# Editing a nanobody against polyhydroxyalkanoic acid synthase

The target is a gammaproteobacterial protein annotated as polyhydroxyalkanoic acid synthase, possibly a single domain of it.

Target sequence: MAKISLTRAHQLGGAEVHRRVDALAQKLVTRFGGHYQWHDAAVRYQRAGGVDAVIECGAENIRIDVTLGPLAGFLRDTIERELNAALDSHLGG

The binder is a 112-residue nanobody with three binding loops, CDR1 to CDR3.

Starting sequence: EVQLVESGGGLVQAGGSLRLSCVASGITLSNDILAWYRQPPGNERDWVATIYLEDTDYADSVKGRFTVSRDNAKNTLYLQMNSLEPEDTATYYCWDDDNKIWGQGTLVTVSS

Co-folded model of the target and the binder:
């Protein structure tokens, strides 16, 4: 299985980071389909085709862990590039 | 009713080419992760190729010889098979990973 792990520092308050991560999760659903739900301070995103992501909202950073199923593994570089761009757009300093 | 129907299989001599088609009805393929598999006689189904939007991936055994593509207007997935070898003999299946649906299969026989 292919995996992506990203960490991005932030200096946002808890409510603001929650809001921005929710906007990011909504963008993932709009672009790729699937669904997400919150569990405490983390988002779990799931899409058919074996794409799973966990977005954890830390006090000083956001951690994104993506697991790609056998058929989705070839999309790793594309997904990582888009996640970095989305983090730049939604969390940019 | 949701169906995937493969066609284009047949008997071809080694070194030849075939183009397989997989036509979907009841669903739209345009944003799905789509794949081709093949099942050689007496063996398990093996992955051949995957396509999502413009991105493609291939099993090492077919890389450079097979090309997966799609035509969204015709709701059709294709597999262009070139430089065919006897080891390519199999029943070929299309797979829609989003909907978890197999086609019925089309037999390809490659003779020496």
């Amino acid at each position: 299985m292919a995996k992506i792990s990203l960490t991005r520092a932030h200096q946002l308050g808890g409510a603001e980071v929650h809001r921005r991560v929710d906007a990011l999760a909504q963008k993932l659903v709009t672009r790729f389909g699937g669904h997400y739900q919150w569990h405490d301070a983390a988002v779990r995103y799931q899409r058919a085709g074996g794409v799973d992501a966990v977005i954890e909202c830390g006090a000083e950073n956001i951690r994104i862990d993506v697991t790609l199923g056998p058929l989705a593994g070839f999309l790793r570089d594309t997904i990582e590039r888009e996640l970095n761009a989305a983090l730049d757009s939604h969390l940019g300093g | 009713e949701v169906q995937l129907v493969e066609s284009g299989g047949g008997l071809v001599q080694a070194g030849g080419s075939l183009r397989l088609s997989c036509v979907a009805s009841g669903i739209t393929l345009s944003n799905d992760i789509l794949a081709w598999y093949r099942q050689p006689p007496g063996n398990e189904r093996d992955w051949v190729a995957t396509i999502y939007l413009e991105d493609t991936d291939y099993a090492d055994s077919v890389k450079g010889r097979f090309t997966v593509s799609r035509d969204n207007a015709k709701n059709t997935l294709y597999l262009q098979m070139n430089s065919l070898e006897p080891e390519d003999t199999a029943t070929y299946y299309c797979w829609d990973d989003d909907n978890k649906i197999w086609g019925q299969g089309t037999l390809v026989t490659v003779s020496s």

The site on the target comprises T30, R31, F32, F74, L75 and T78 in helices, R47 on a strand, and A48, G49 and L71 in loops. Numbering is sequential along each chain and follows no antibody scheme.

All structures and outcomes here come from computation, not experiment. Each step edits the incumbent, the best design so far, and is compared with it.

## Step 1: Y52R and T56E

Modeling suggests that, with Y52R and T56E in CDR2, the binder loses affinity for the target. An aromatic ring becomes a positive side chain, and a small polar residue becomes negative. Neither the start nor the variant can be placed reliably on the target, so contacts cannot explain the loss. The start remains the incumbent.

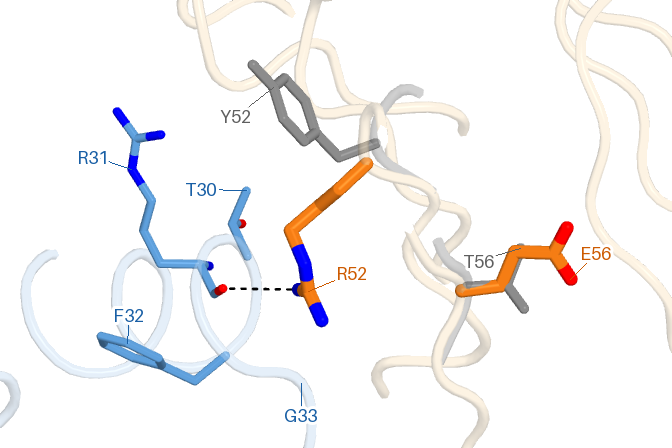
Y52R and T56E, old side chains in gray and new in orange, with target T30, R31, F32 and G33 in blue and the old binder laid onto the new pose. Throughout, dashed lines are the polar contacts of just the one model drawn; the text goes by what most predictions agree on, which may be fewer bonds.

## Step 2: I33R

Given I33R in CDR1, predicted binding drops. The edit trades a branched hydrocarbon for a long, charged side chain. With the binding geometry still uncertain, no particular contact can be blamed, and I33 stays.

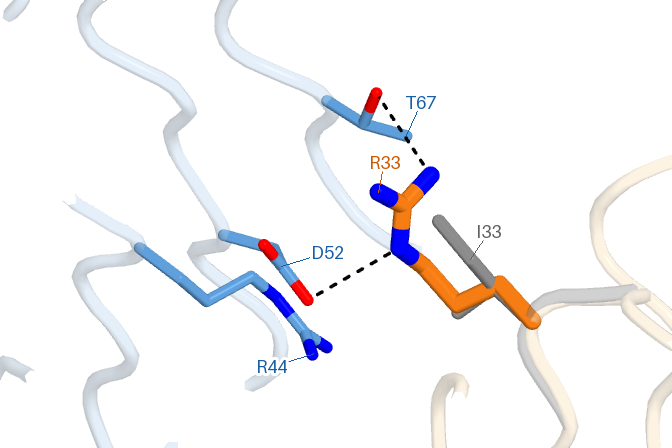
I33R with target R44, D52 and T67, the old binder laid onto the new pose.

## Step 3: N31G and T50L

For the binder carrying N31G and T50L, modeled association is disfavored relative to the incumbent. CDR1 loses an amide and gains flexibility, while CDR2 gains a larger nonpolar group. There is no dependable pose, and the two effects cannot be separated here. The pair is dropped.

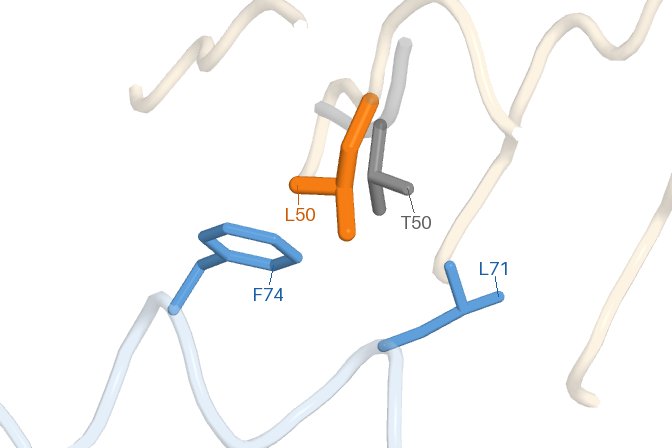
T50L with target L71 and F74.

## Step 4: Y52K and D55N

The CDR2 pair Y52K and D55N is worth a look, because it is predicted to impair binding. It removes a ring and makes the loop more positive, and the binder still finds no clear placement. Neither edit is kept.

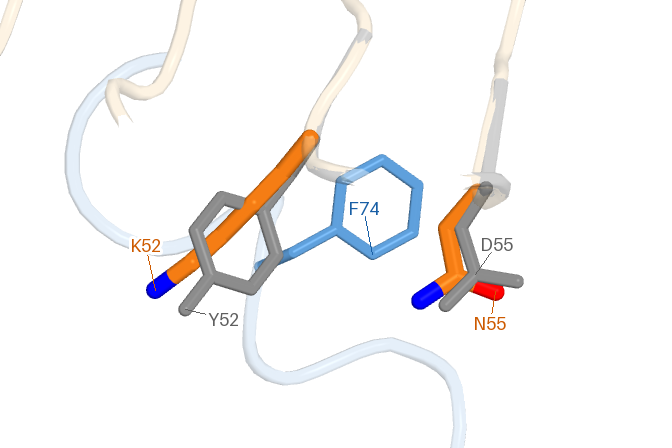
Y52K and D55N with target F74, the old binder laid onto the new pose.

## Step 5: D98Y

Per the model, binding after D98Y moves downward relative to the incumbent. A bulky aromatic replaces a short acid in CDR3, but the complex is too uncertain to show why that hurts. D98 stays.

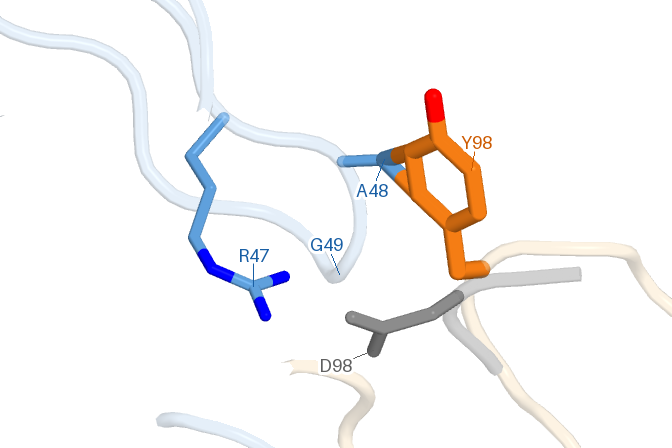
D98Y with target R47, A48 and G49.

## Step 6: Y52R and K100R

When Y52R in CDR2 and K100R in CDR3 are modeled, the complex is destabilized, again without a trustworthy pose. Both are discarded. Every variant with a positive residue at binder position 52 has fared worse, though always with a second edit that could be responsible.

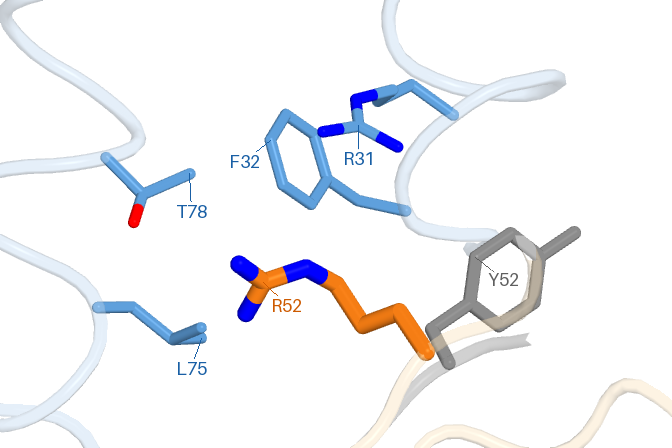
Y52R with target R31, F32, L75 and T78, the old binder laid onto the new pose.

## Step 7: Y52F

Modeling suggests that, upon Y52F, the binder gains affinity. Removing only the tyrosine hydroxyl yields a credible pose, in which this CDR2 ring rests against target F32, R47 and L75. A plausible reading is that this largely nonpolar patch accepts a ring but makes a hydroxyl costly to bury. The Y52F design becomes the incumbent.

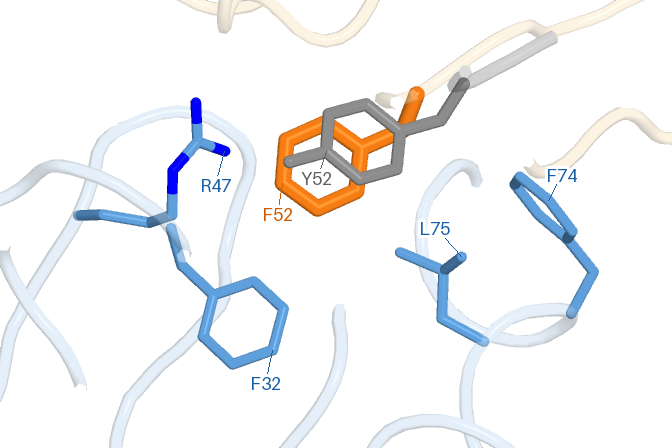
Y52F with target F32, R47, F74 and L75.

## Step 8: F52H

Given F52H, computed binding drops. Histidine still meets target F32 and L75 but loses R47, while binder I33 picks up target A72. The smaller, more polar ring probably suits the patch less well, in line with the preference for phenylalanine over tyrosine. F52 stays.

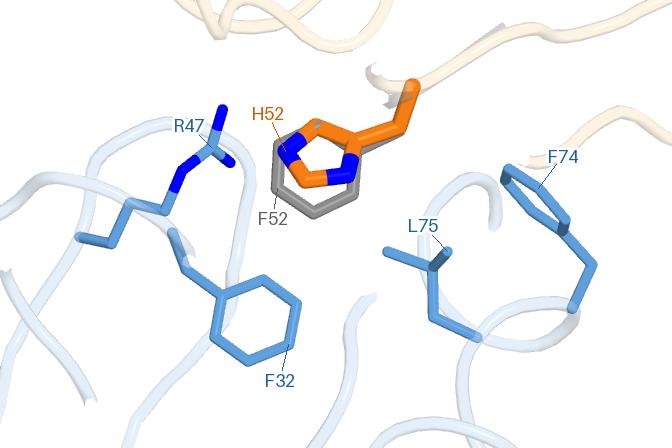
F52H with target F32, R47, F74 and L75.

## Step 9: L53K and D97V

For the binder carrying L53K in CDR2 and D97V in CDR3, predicted association is favored over the incumbent. Where L53 leans on target F32, K53 lies along target R31 and hydrogen-bonds to its backbone, at the price of bringing two positive charges close. V97 contacts target L71 just as D97 does, but offers that leucine a hydrocarbon in place of a charge. Elsewhere, binder I33 loses target G49, and binder F52 loses target R47.

The hydrogen bond, the nonpolar match or both could account for the gain. Both edits are carried forward.

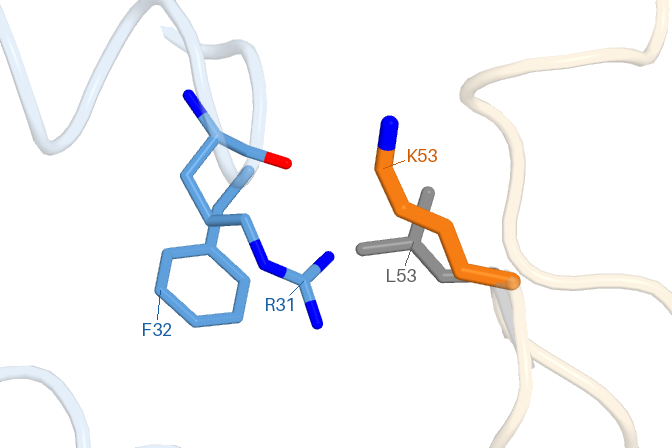
L53K with target R31 and F32.

## Step 10: I33D and I51L

I33D with I51L is worth a look, because it severely impairs predicted binding. In the incumbent, I33 sits against target R47, and I51 in CDR2 only grazes target F74. The variant has no reliable placement. An acid near arginine might look attractive, but lost nonpolar packing may outweigh any attraction, and I51L may share the blame. Neither is kept.

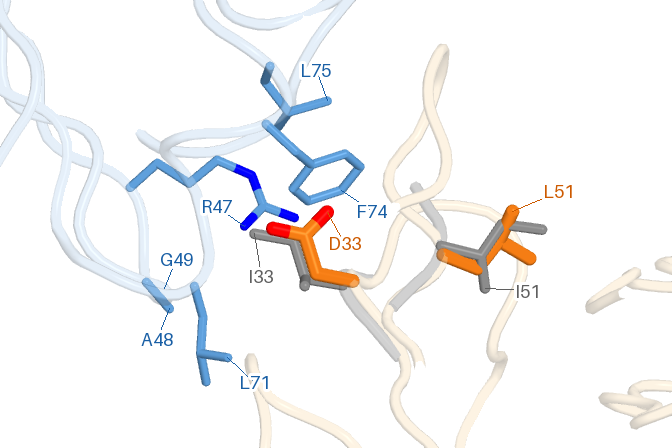
I33D and I51L with target R47, A48, G49, L71, F74 and L75, the variant laid onto the earlier pose.

## Step 11: D55G

Per the model, binding after D55G moves sharply downward. D55 in CDR2 lies against target F74, L75 and T78 and hydrogen-bonds to T78. With glycine, the binder no longer docks convincingly. Losing these side-chain interactions is a likely cause, and a floppier loop may add to it. D55 stays.

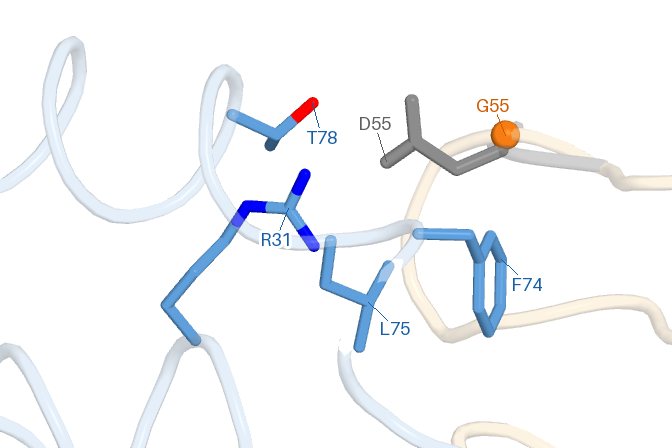
D55G with target R31, F74, L75 and T78, the variant laid onto the earlier pose.

## Step 12: F52L

When F52L is modeled, the complex is strongly destabilized. The incumbent's F52 spans target F32, F74 and L75, whereas leucine reaches only L75. Binder K53 gains a hydrogen bond to the target T30 backbone and escapes the charge of target R31, which now forms a salt bridge with binder D55.

These polar gains do not compensate. Hydrophobicity alone seems insufficient at position 52, where a flat ring can engage both target phenylalanines. F52 is retained.

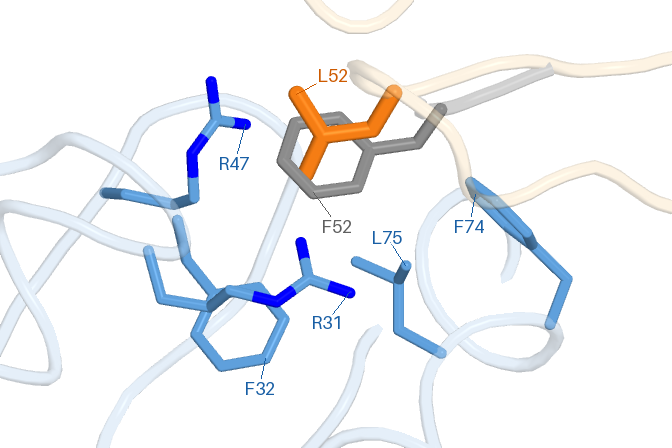
F52L with target R31, F32, R47, F74 and L75.

## Step 13: I33S

Modeling suggests that, upon I33S, the binder loses much of its affinity. Isoleucine presses against target R47, while the serine variant has no well-defined pose. This isolated edit points to a need for nonpolar bulk, perhaps against the arginine's hydrocarbon stem, which also fits the I33R and I33D results. The incumbent stands.

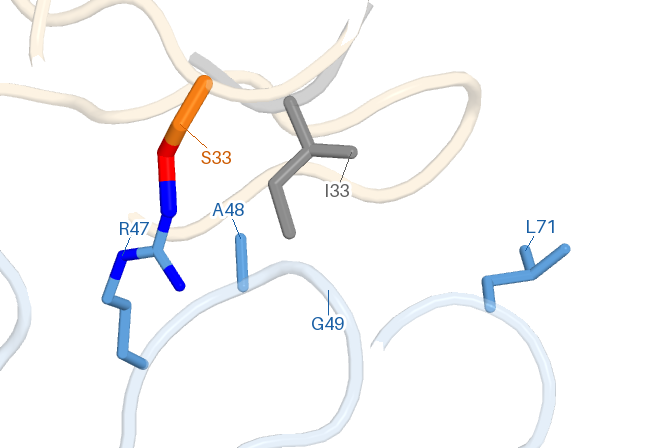
I33S with target R47, A48, G49 and L71.

## Step 14: I33V

Given I33V, predicted binding drops, though less than with serine. Valine, one carbon smaller than isoleucine, hardly reaches target R47, and binder K53 loses its hydrogen bond to the target R31 backbone. Reach appears to matter alongside nonpolar character, and I33 stays.

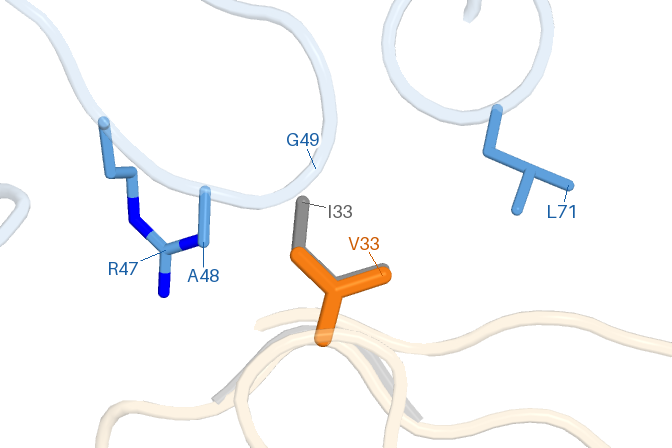
I33V with target R47, A48, G49 and L71.

## Step 15: T50L

For the binder carrying T50L alone, modeled association is favored over the incumbent. Threonine contacts target F74, while leucine bridges target L71 and F74, and binder I33 now reaches F74 too. The larger hydrocarbon probably fills out the nonpolar interface. T50L joins the incumbent.

The same edit belongs to the losing pair in step 3. The difference could lie with N31G, or with the edits adopted since.

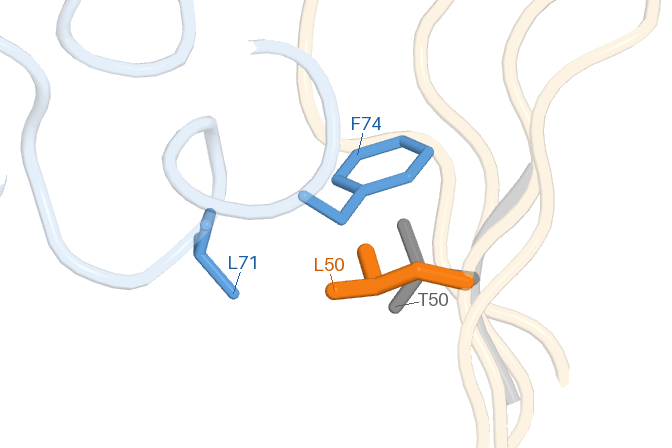
T50L with target L71 and F74.

## Step 16: I51V

I51V is worth a look, because it leaves predicted binding about level. Both side chains only brush target F74, so trimming a carbon presumably costs little at the interface. The incumbent keeps I51.

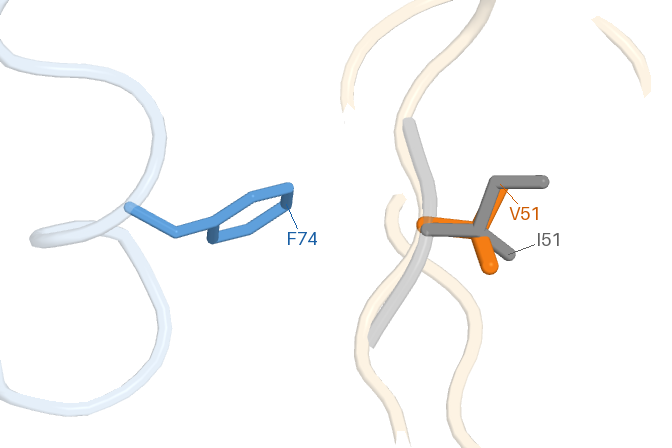
I51V with target F74.

## Step 17: V97R

Per the model, binding after V97R moves steeply downward. Valine nestles against target L71, and the arginine variant cannot be positioned with confidence. A long, charged side chain is probably a poor partner for that leucine, so V97 stays.

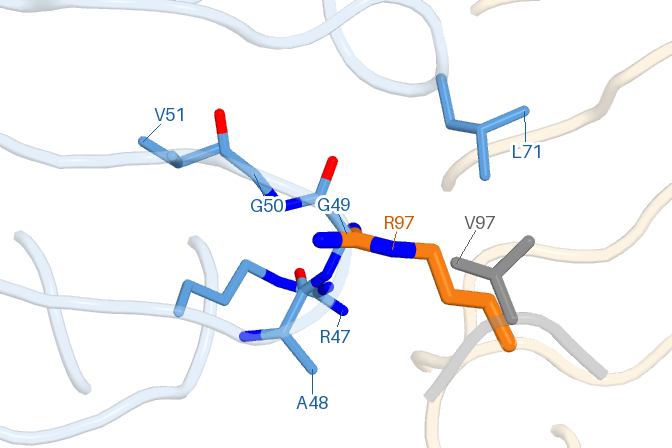
V97R with target R47, A48, G49, G50, V51 and L71, the variant laid onto the earlier pose.

## Step 18: D32N and V97D

When D32N in CDR1 and V97D are modeled, the complex is greatly destabilized. In the incumbent, D32 has only marginal contact with target R47, and V97 covers target L71. The variant lacks a credible pose. Returning a charge to position 97 is the likelier cause, consistent with steps 9 and 17, but D32N cannot be excluded. Both are dropped.

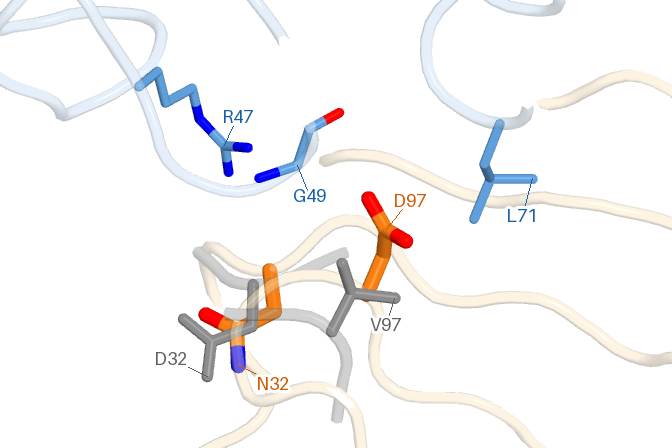
V97D and D32N with target R47, G49 and L71.

## Step 19: I51T and D57K

Modeling suggests that, with I51T and D57K in CDR2, the binder suffers a large loss of affinity. Binder I51 skims target F74 and binder D57 rests on it, but the variant has no settled placement. These contacts do not reveal whether the charge reversal or the added polarity at position 51 does the damage. Neither edit is kept.

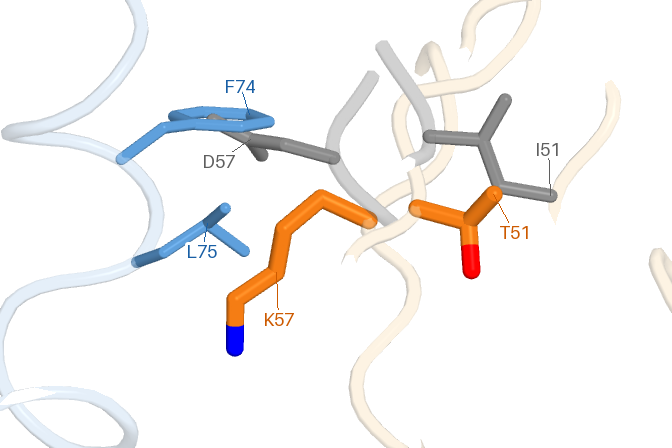
D57K and I51T with target F74 and L75.

## The resulting design

The best design is the incumbent from step 15, carrying T50L, Y52F, L53K and D97V. It is predicted to bind far better than the start, with moderate confidence in the modeled interface.

Final sequence: EVQLVESGGGLVQAGGSLRLSCVASGITLSNDILAWYRQPPGNERDWVALIFKEDTDYADSVKGRFTVSRDNAKNTLYLQMNSLEPEDTATYYCWDVDNKIWGQGTLVTVSS

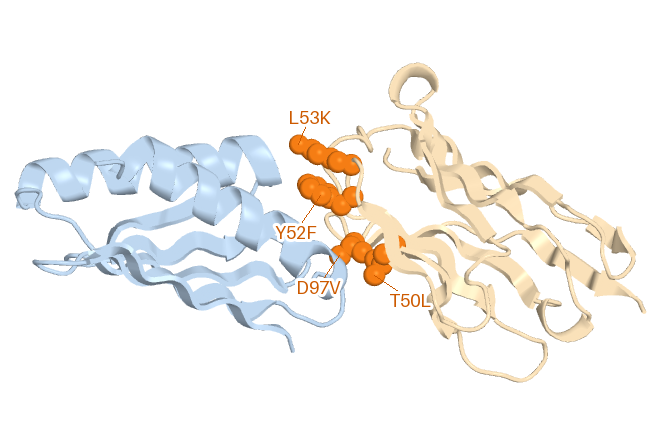
The whole final complex, target in pale blue and binder in pale orange, with side chains that differ from the start as orange spheres.

## What this target wants from a binder

The predictions favor a nonpolar core over target F32, L71, F74 and L75. Binder position 52 does best with phenylalanine, ahead of tyrosine, histidine and leucine. Position 33 favors isoleucine, long enough to reach target R47 and F74. In the improved background, leucine at 50 bridges target L71 and F74. A compact hydrophobe such as valine at 97 appears to suit target L71.

Polar contacts surround that core in the model. The best supported is binder D55, which both packs and hydrogen-bonds at target T78. Binder K53 bonds to the target R31 backbone, binder N31 makes a backbone hydrogen bond with target R47, and binder D98 forms a salt bridge with R47 while touching target A48. The individual worth of these last three is less certain.

The predictions disfavor charge at binder positions 33 and 97, shrinking I33, replacing the F52 ring, and stripping the D55 side chain. Reversing the charge of binder D57 is suspect, though untested alone. Position 51 tolerates valine. Overall, they favor preserving the aromatic and aliphatic packing over trading it for extra polar contacts.